Redesigning a minibinder against YceD

The target is YceD, the large ribosomal RNA subunit accumulation protein of Gammaproteobacteria, or possibly one domain of it. The site combines helix, strand and loop, with acidic and basic side chains set among nonpolar ones.

Target sequence: MDELPEYIYPARLAGQGRRLRGLMRLANMARLAEWIETRDGSVAVEAAFFDTDEGLHRAHGEVSGTLTVRCQRCMEPMELPVRSGLKLQFVEEASKIEPEDDYEIVRMTRGPTSLLEVIEDELILALPMAPMHPEGRCSATSTTQSSKSPLAEASEPLRGH

The starting binder has three helices and 63 residues: QFDENFTEEEKIELTKRILETYEKFLSYVKEKVNEVDEAEISRMIRRYEKKNPKEIEMIRSLQ

Predicted structure:
């Protein structure tokens, strides 16, 4: 997949019925960096832009990839697969329009709109508040010095590790 | 259910970290939208809480 542009013109894309599909690099996401442990790699982004019959500029799509976050049980890095739906409504900067519940507002300036910031925001929102390894998957980096089989504890908080 | 594998001390520490993350999210939302757009702020907060119901219950039960 090709790398997507950092900046777009959403109203033009919506009027043209355009579909974008490509990669965005985590290294360029400075705000997300405060929430994740590494900035290597990319996320896959797909977005179909369209106008509604009422003239609203919208996009439907998906962001997917793997982020590295800190497990809140063992405090070690963990890989977190993310797949988040995009439902965006693009409005003029001064607009006070409230969208339908499912849509996230993206305010357009007079110049291009940062697709990078939109995707970064969605990734921040997609992070669980307390990510954890799946049950029993926390590393025993404090070292099980066992020459015998340690007891495995089967316990599952339905909300992960 | 968080707590099958957590000691009481681990639960307290986990709850503290959850609260810190929630406060970090509130700060992020405040910086992203201006103060006059309180409906947008409320929507973002509701979406975040809806995605994290157990964590929200946990910090609210600490009274």

All structures and changes in binding here come from computer prediction, with nothing measured in the lab. Each variant is compared with the parent sequence, the best design up to that point. Substitutions are always in the binder, and target residues are marked as such.

The first variant is Y22→D + K24→L + K32→I, all in helix 1. Y22 rests on target M129, K24 meets target E34 and W35, and K32 forms a salt bridge with target D121. Is it predicted to retain less affinity than the parent sequence?

Result: Yes, far less, and no reliable bound arrangement emerges. Putting a charge beside methionine while removing a salt bridge is a plausible cause.

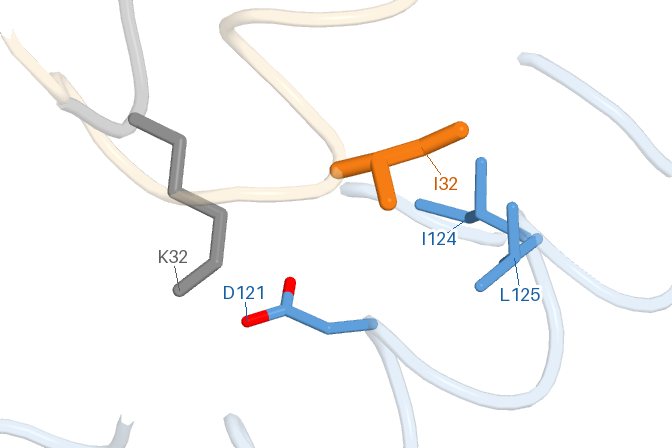
K32→I laid onto the parent's pose near target D121, I124 and L125, with the old side chain gray, the new one orange and target residues blue. In every panel, a dashed line is a polar contact in that particular model; the discussion ignores those that don't recur across predictions.

In F2→I + K24→M + Y28→F, loop residue F2 has no steady partner, K24 hydrogen-bonds to the backbone of target E34, and Y28 in helix 1 hydrogen-bonds to target D121 beside I124. What does this do to the predicted strength of the complex?

Result: It strengthens it, and this becomes the parent sequence. The binder repositions, and I2 grazes target A130 and M132. M24 lies against target E34 and W35, and F28 against target D121, I124 and now L125. Both hydrogen bonds go, so nonpolar fit may matter more here, though no substitution can be credited alone.

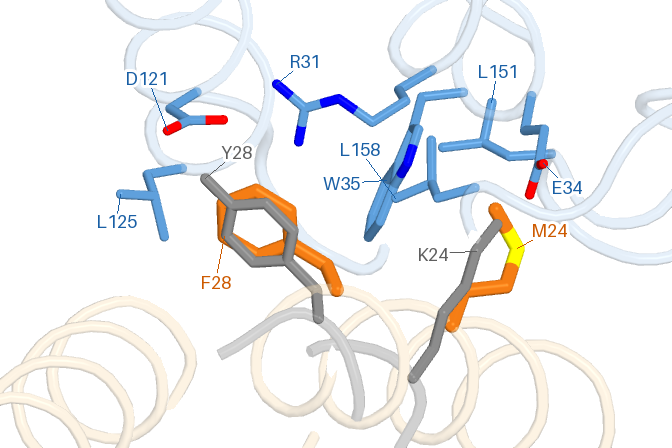
Y28→F and K24→M with target R31, E34, W35, D121 and L125.

Consider Q1→K + E31→R + Y48→N. Q1 brushes target R73 and M132, binder E31 has no lasting contact, and Y48 in helix 2 leans on target M129. Is the variant predicted to be a stronger binder or a weaker one?

Result: A weaker one. The binder shifts, K1 has no partner, binder R31 skims target E34, and N48 only just reaches target M129. Small, polar asparagine probably covers methionine less well than an aromatic ring does.

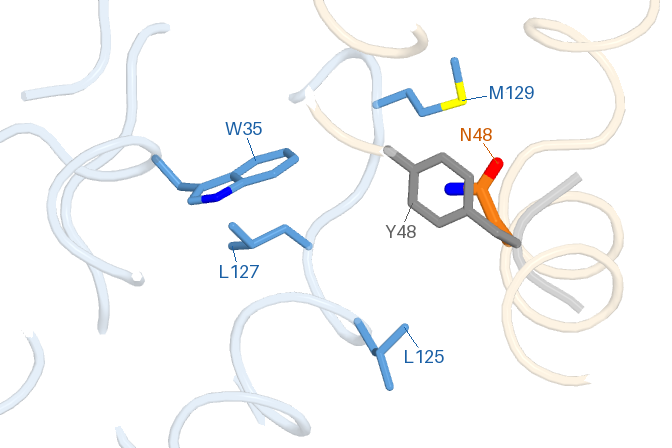
Y48→N with target W35, L125, L127 and M129.

Q1→E + I18→F + Y22→I changes the same terminal residue, along with helix 1 residues that sit against target A130 and M129 respectively. How does predicted binding shift, if at all?

Result: Sharply downward, with no dependable placement on the target. Adding bulk at 18 while removing it at 22 may spoil the fit around this target loop.

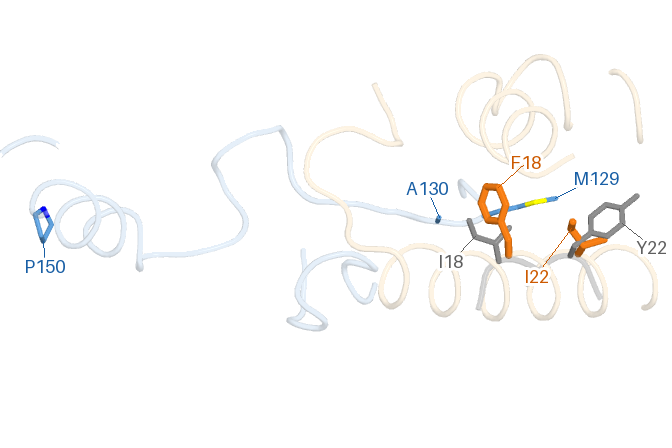
I18→F and Y22→I with target M129, A130 and P150.

In T21→I + E31→V + Y48→P, T21 and Y48 flank target M129 from helices 1 and 2, while binder E31 is unpaired. Does the variant retain less predicted affinity?

Result: Yes, much less, and its position on the target is uncertain. Proline removes the ring and a backbone hydrogen-bond donor, so it may disrupt both the contact and helix 2.

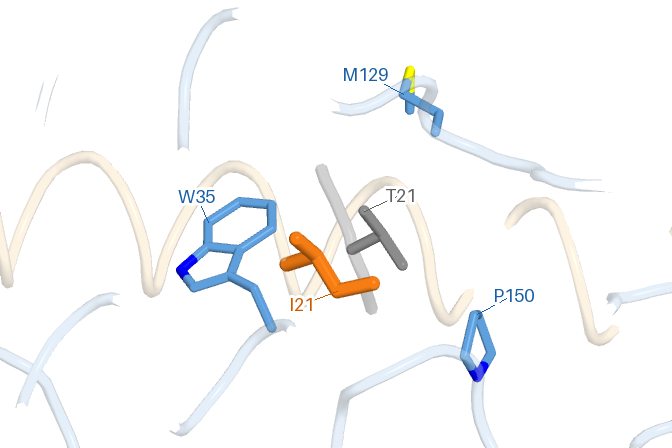
T21→I laid onto the parent's pose near target W35, M129 and P150.

Next is L14→V + E20→D + Y48→N. In helix 1, L14 touches target M132 and E20 has no regular partner, while Y48 covers target M129. What happens to the modelled strength of the complex?

Result: It weakens. In a shifted arrangement, V14 only brushes target Q72, R73 and M132, D20 stays unpaired, and N48 again makes scant contact with target M129. Both variants carrying N48 fall behind, which suggests, without proving, that the tyrosine matters.

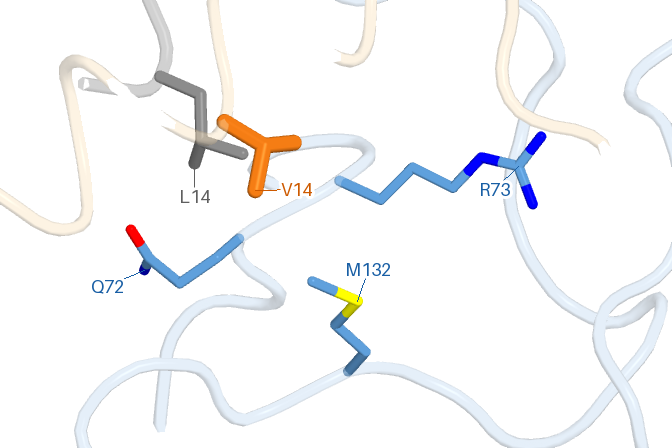
L14→V with target Q72, R73 and M132.

E20→W + M24→E + N52→F replaces the unpaired E20, the methionine against target E34 and W35, and a loop asparagine that hydrogen-bonds to the backbone of target M129. Should we expect a stronger binder or a weaker one?

Result: A far weaker one in the prediction, with no trustworthy bound structure. E24 could be repelled by target E34, and phenylalanine's side chain cannot supply asparagine's hydrogen bond.

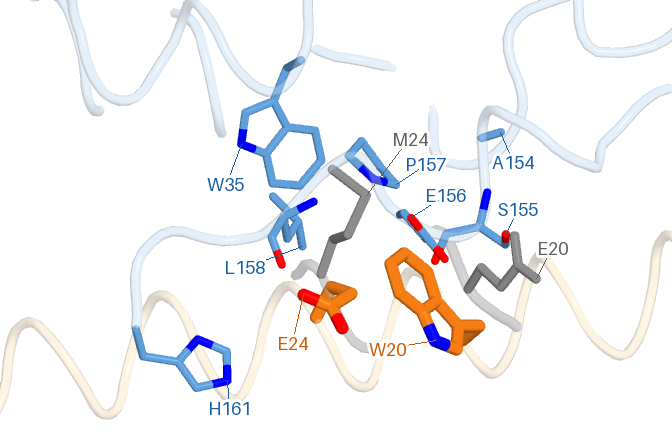
M24→E and E20→W with target W35 and residues of the target's tail, including E156 and L158.

Take F6→A + M24→Y + E55→L. Loop residue F6 lies against target R73 and M132, M24 against target E34 and W35, and E55 in helix 3 against target M129 and A130. Which way, if any, does computed binding move?

Result: Steeply downward, and the binder finds no convincing position. Alanine gives up a broad contact surface, and a rigid ring may fit position 24 less well than flexible methionine.

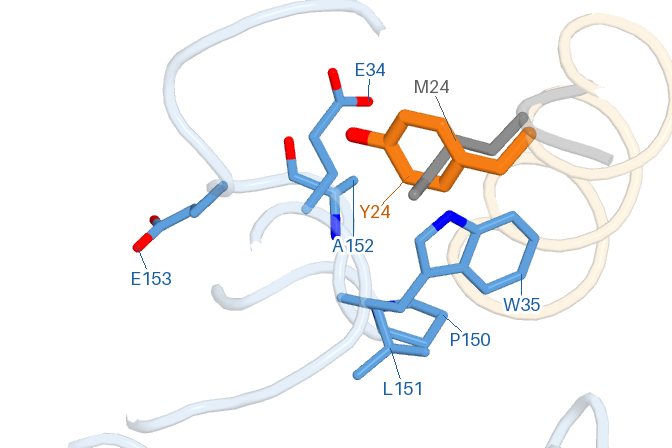
M24→Y laid onto the parent's pose near target E34, W35, P150 and L151.

K16→R + I18→L + E20→A lies wholly in helix 1, where only I18 of the three has a steady partner, target A130. Is less affinity predicted for this variant?

Result: No, about the same, and the parent sequence stays. R16 and A20 remain off the interface. L18 reaches target M129 as well as A130, but binder L14 loses target M132, so gain and loss may cancel.

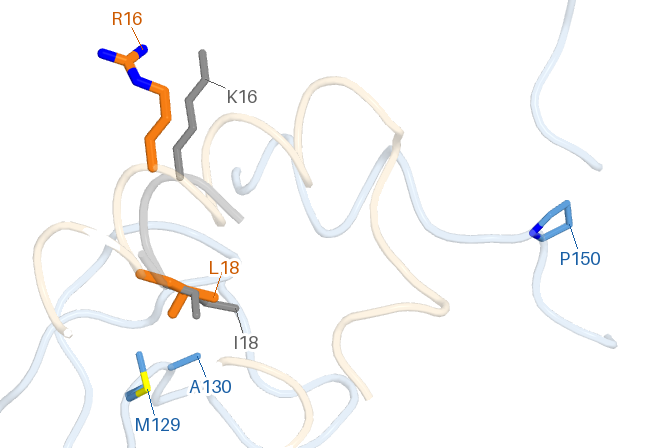
I18→L and K16→R with target M129, A130 and P150.

In I18→M + F25→Y + R47→P, I18 touches target A130, F25 in helix 1 touches target L125, and R47 in helix 2 pairs with target E104. What does this do to the complex's predicted strength?

Result: It weakens it greatly. As the binder moves, M18 meets target M129 and A130, and Y25 meets target W35, I124 and L125, but P47 contacts nothing steadily. The lost salt bridge, a proline-distorted helix or a hydroxyl among nonpolar groups could outweigh the added contact.

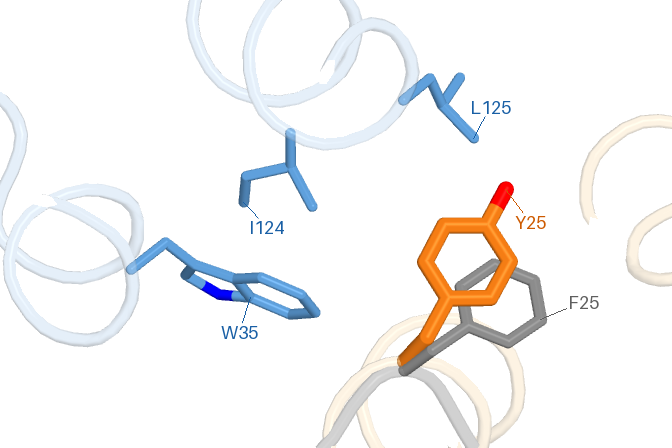
F25→Y with target W35, I124 and L125.

Now consider I18→L + V36→G + M44→L. I18 sits on target A130, loop residue V36 grazes target I105 and R107, and M44 in helix 2 rests on target L125. Does the prediction describe a stronger binder or a weaker one?

Result: A stronger one, which becomes the parent sequence. L18 moves onto target M129, G36 has no steady contact, and L44 lightly meets target E104 and L125. The binder resettles, and its R43 gains a salt bridge with target E104. Since I18→L appeared earlier without a net gain, a more flexible loop or repacked helix 2 may contribute, but the contacts do not settle this.

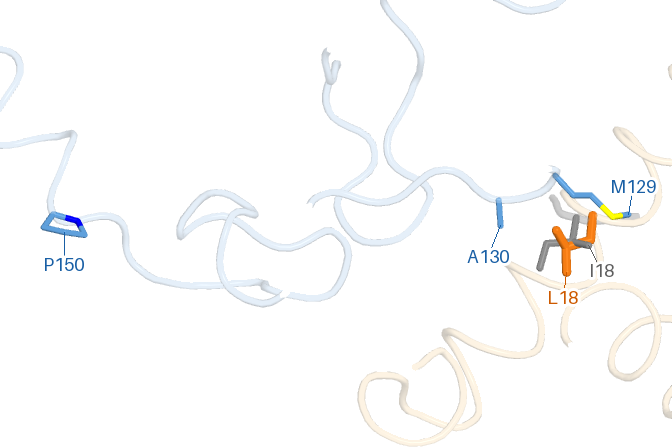
I18→L with target M129, A130 and P150.

F6→Y + T21→F + F28→V alters the residues against target R73 and M132, target M129, and target D121, I124 and L125, respectively. How is binding expected to shift, if at all?

Result: Far downward in the prediction, leaving the bound arrangement unresolved. A ring at 21 may crowd target M129, while valine may be too short to span the target helix as F28 does.

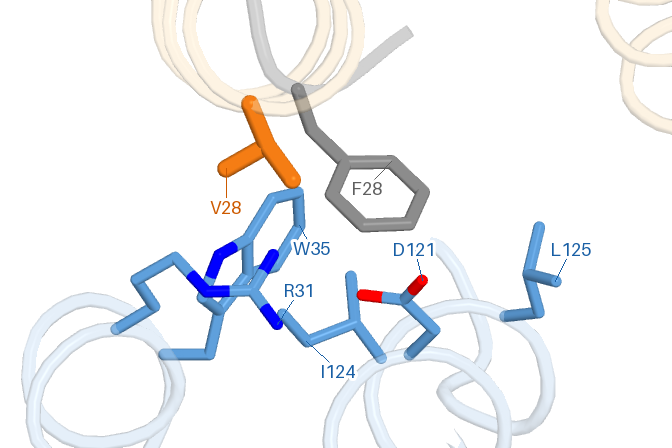
F28→V laid onto the parent's pose near target W35, D121, I124 and L125.

In L18→I + F28→K + E40→F, L18 touches target M129, F28 covers target D121, I124 and L125, and E40 in helix 2 sits near the like charge of target E104. Does the variant retain less predicted affinity?

Result: Yes, far less. I18 returns to target A130 and F40 meets target I105. K28 turns to target W35 and forms a salt bridge with target E34. That pairing probably cannot repay leaving the nonpolar patch uncovered.

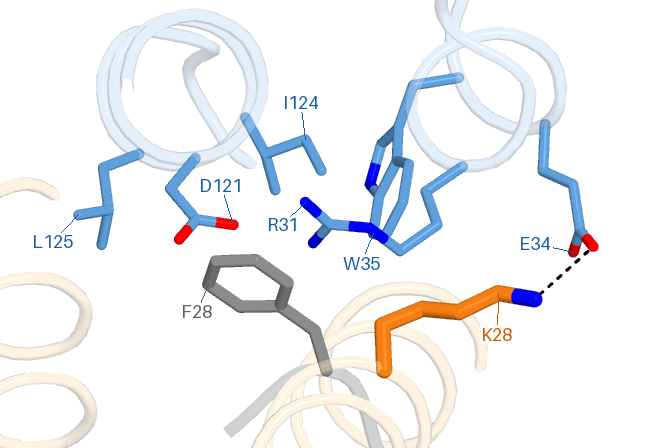
F28→K with target E34, W35, D121, I124 and L125.

L14→A + L18→F + L44→S replaces three leucines, which lie against target Q72, against target M129, and loosely beside target E104 and L125, respectively. What is the predicted effect on the strength of the complex?

Result: It is greatly weakened, with no credible placement. Alanine and serine may leave gaps, and both variants with F18 fare very poorly, hinting at limited room there.

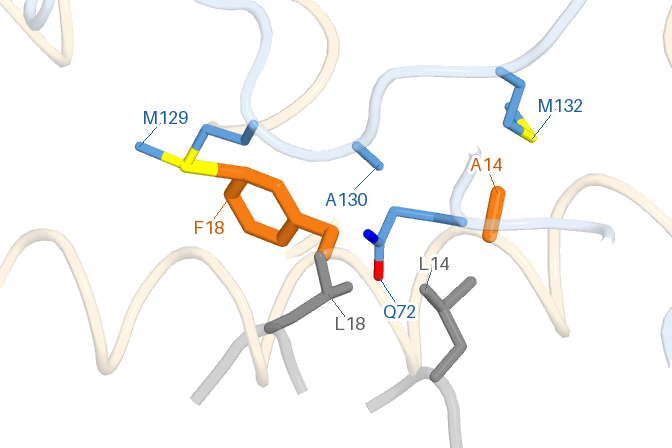
L18→F and L14→A with target Q72, M129, A130 and M132.

E38→P + R43→Q + K51→Q falls in helix 2. E38 has no steady partner, R43 pairs with target E104, and K51 hydrogen-bonds to the backbone of target L125. Is this predicted to be a stronger binder or a weaker one?

Result: Neither; it is about equal, and the parent sequence stays. Q43 touches target P99 and hydrogen-bonds to the backbone of target Y103, Q51 keeps its bond, and binder E40 pairs with target R107. These contacts may offset the lost salt bridge. P38 remains off the interface, at the start of the helix, where proline is often tolerated.

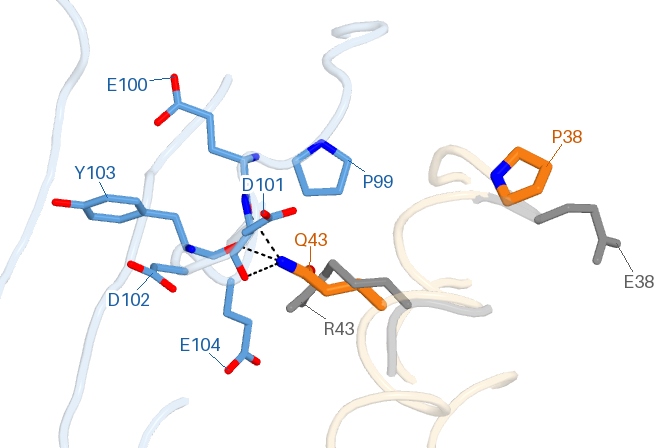
R43→Q and E38→P with target P99, Y103 and E104.

In K51→D + I56→V + I59→L, K51 bonds to the backbone of target L125, while in helix 3, I56 rests on target M129 and I59 just reaches it. How does modelled binding shift, if at all?

Result: It hardly shifts, and the parent sequence is kept. D51 and V56 lose their contacts, but L59 settles against target M129 and binder R47 pairs with target E122. Neighbors seem able to compensate here.

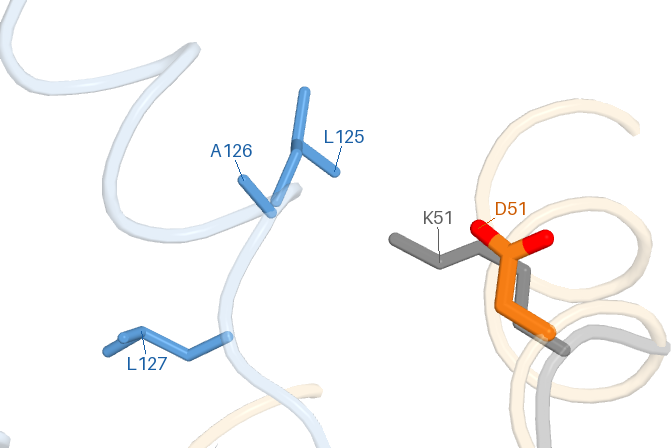
K51→D with target L125, A126 and L127.

The best design carries F2→I + I18→L + K24→M + Y28→F + V36→G + M44→L. It is predicted to bind far better than the starting design, with a confidently modelled interface.

Final sequence: QIDENFTEEEKIELTKRLLETYEMFLSFVKEKVNEGDEAEISRLIRRYEKKNPKEIEMIRSLQ

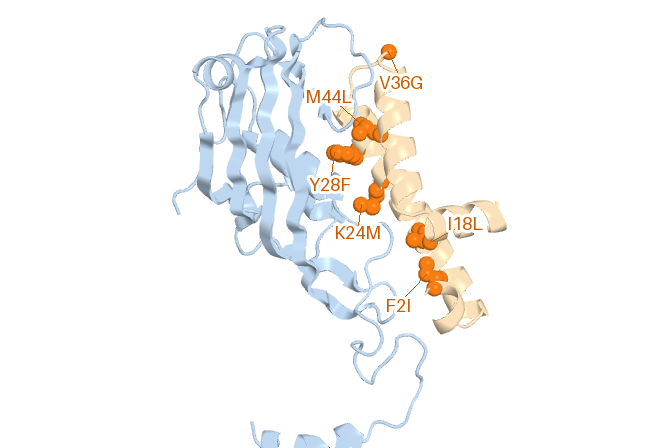
The final complex, with the target pale blue, the binder pale orange and side chains that differ from the start as orange spheres.

The predictions favor a binder that surrounds target M129, here with L18, T21, Y22, Y48, N52, E55 and I56. Because substitutions came in groups, individual preferences remain inferences. They point to a medium aliphatic side chain at 18, a small one at 21, aromatic rings at 22 and 48, and a hydrogen-bonding side chain at 52. Binder F25 and F28 give nonpolar cover to the target helix around L125, flexible M24 suits target E34 and W35, and I2 and F6 cover target M132.

Around this core, binder R17 hydrogen-bonds to target Q72, K32 pairs with target D121, D37 with target R107, and R43 and R47 with target E104. Positions 16, 20, 38, 43, 51, 56 and 59 appear to tolerate some change. The predictions disfavor proline within helix 2, bulky rings at 18 or 21, acidic residues at 22 or 24, and small or charged replacements for the rings at 6, 28 and 48.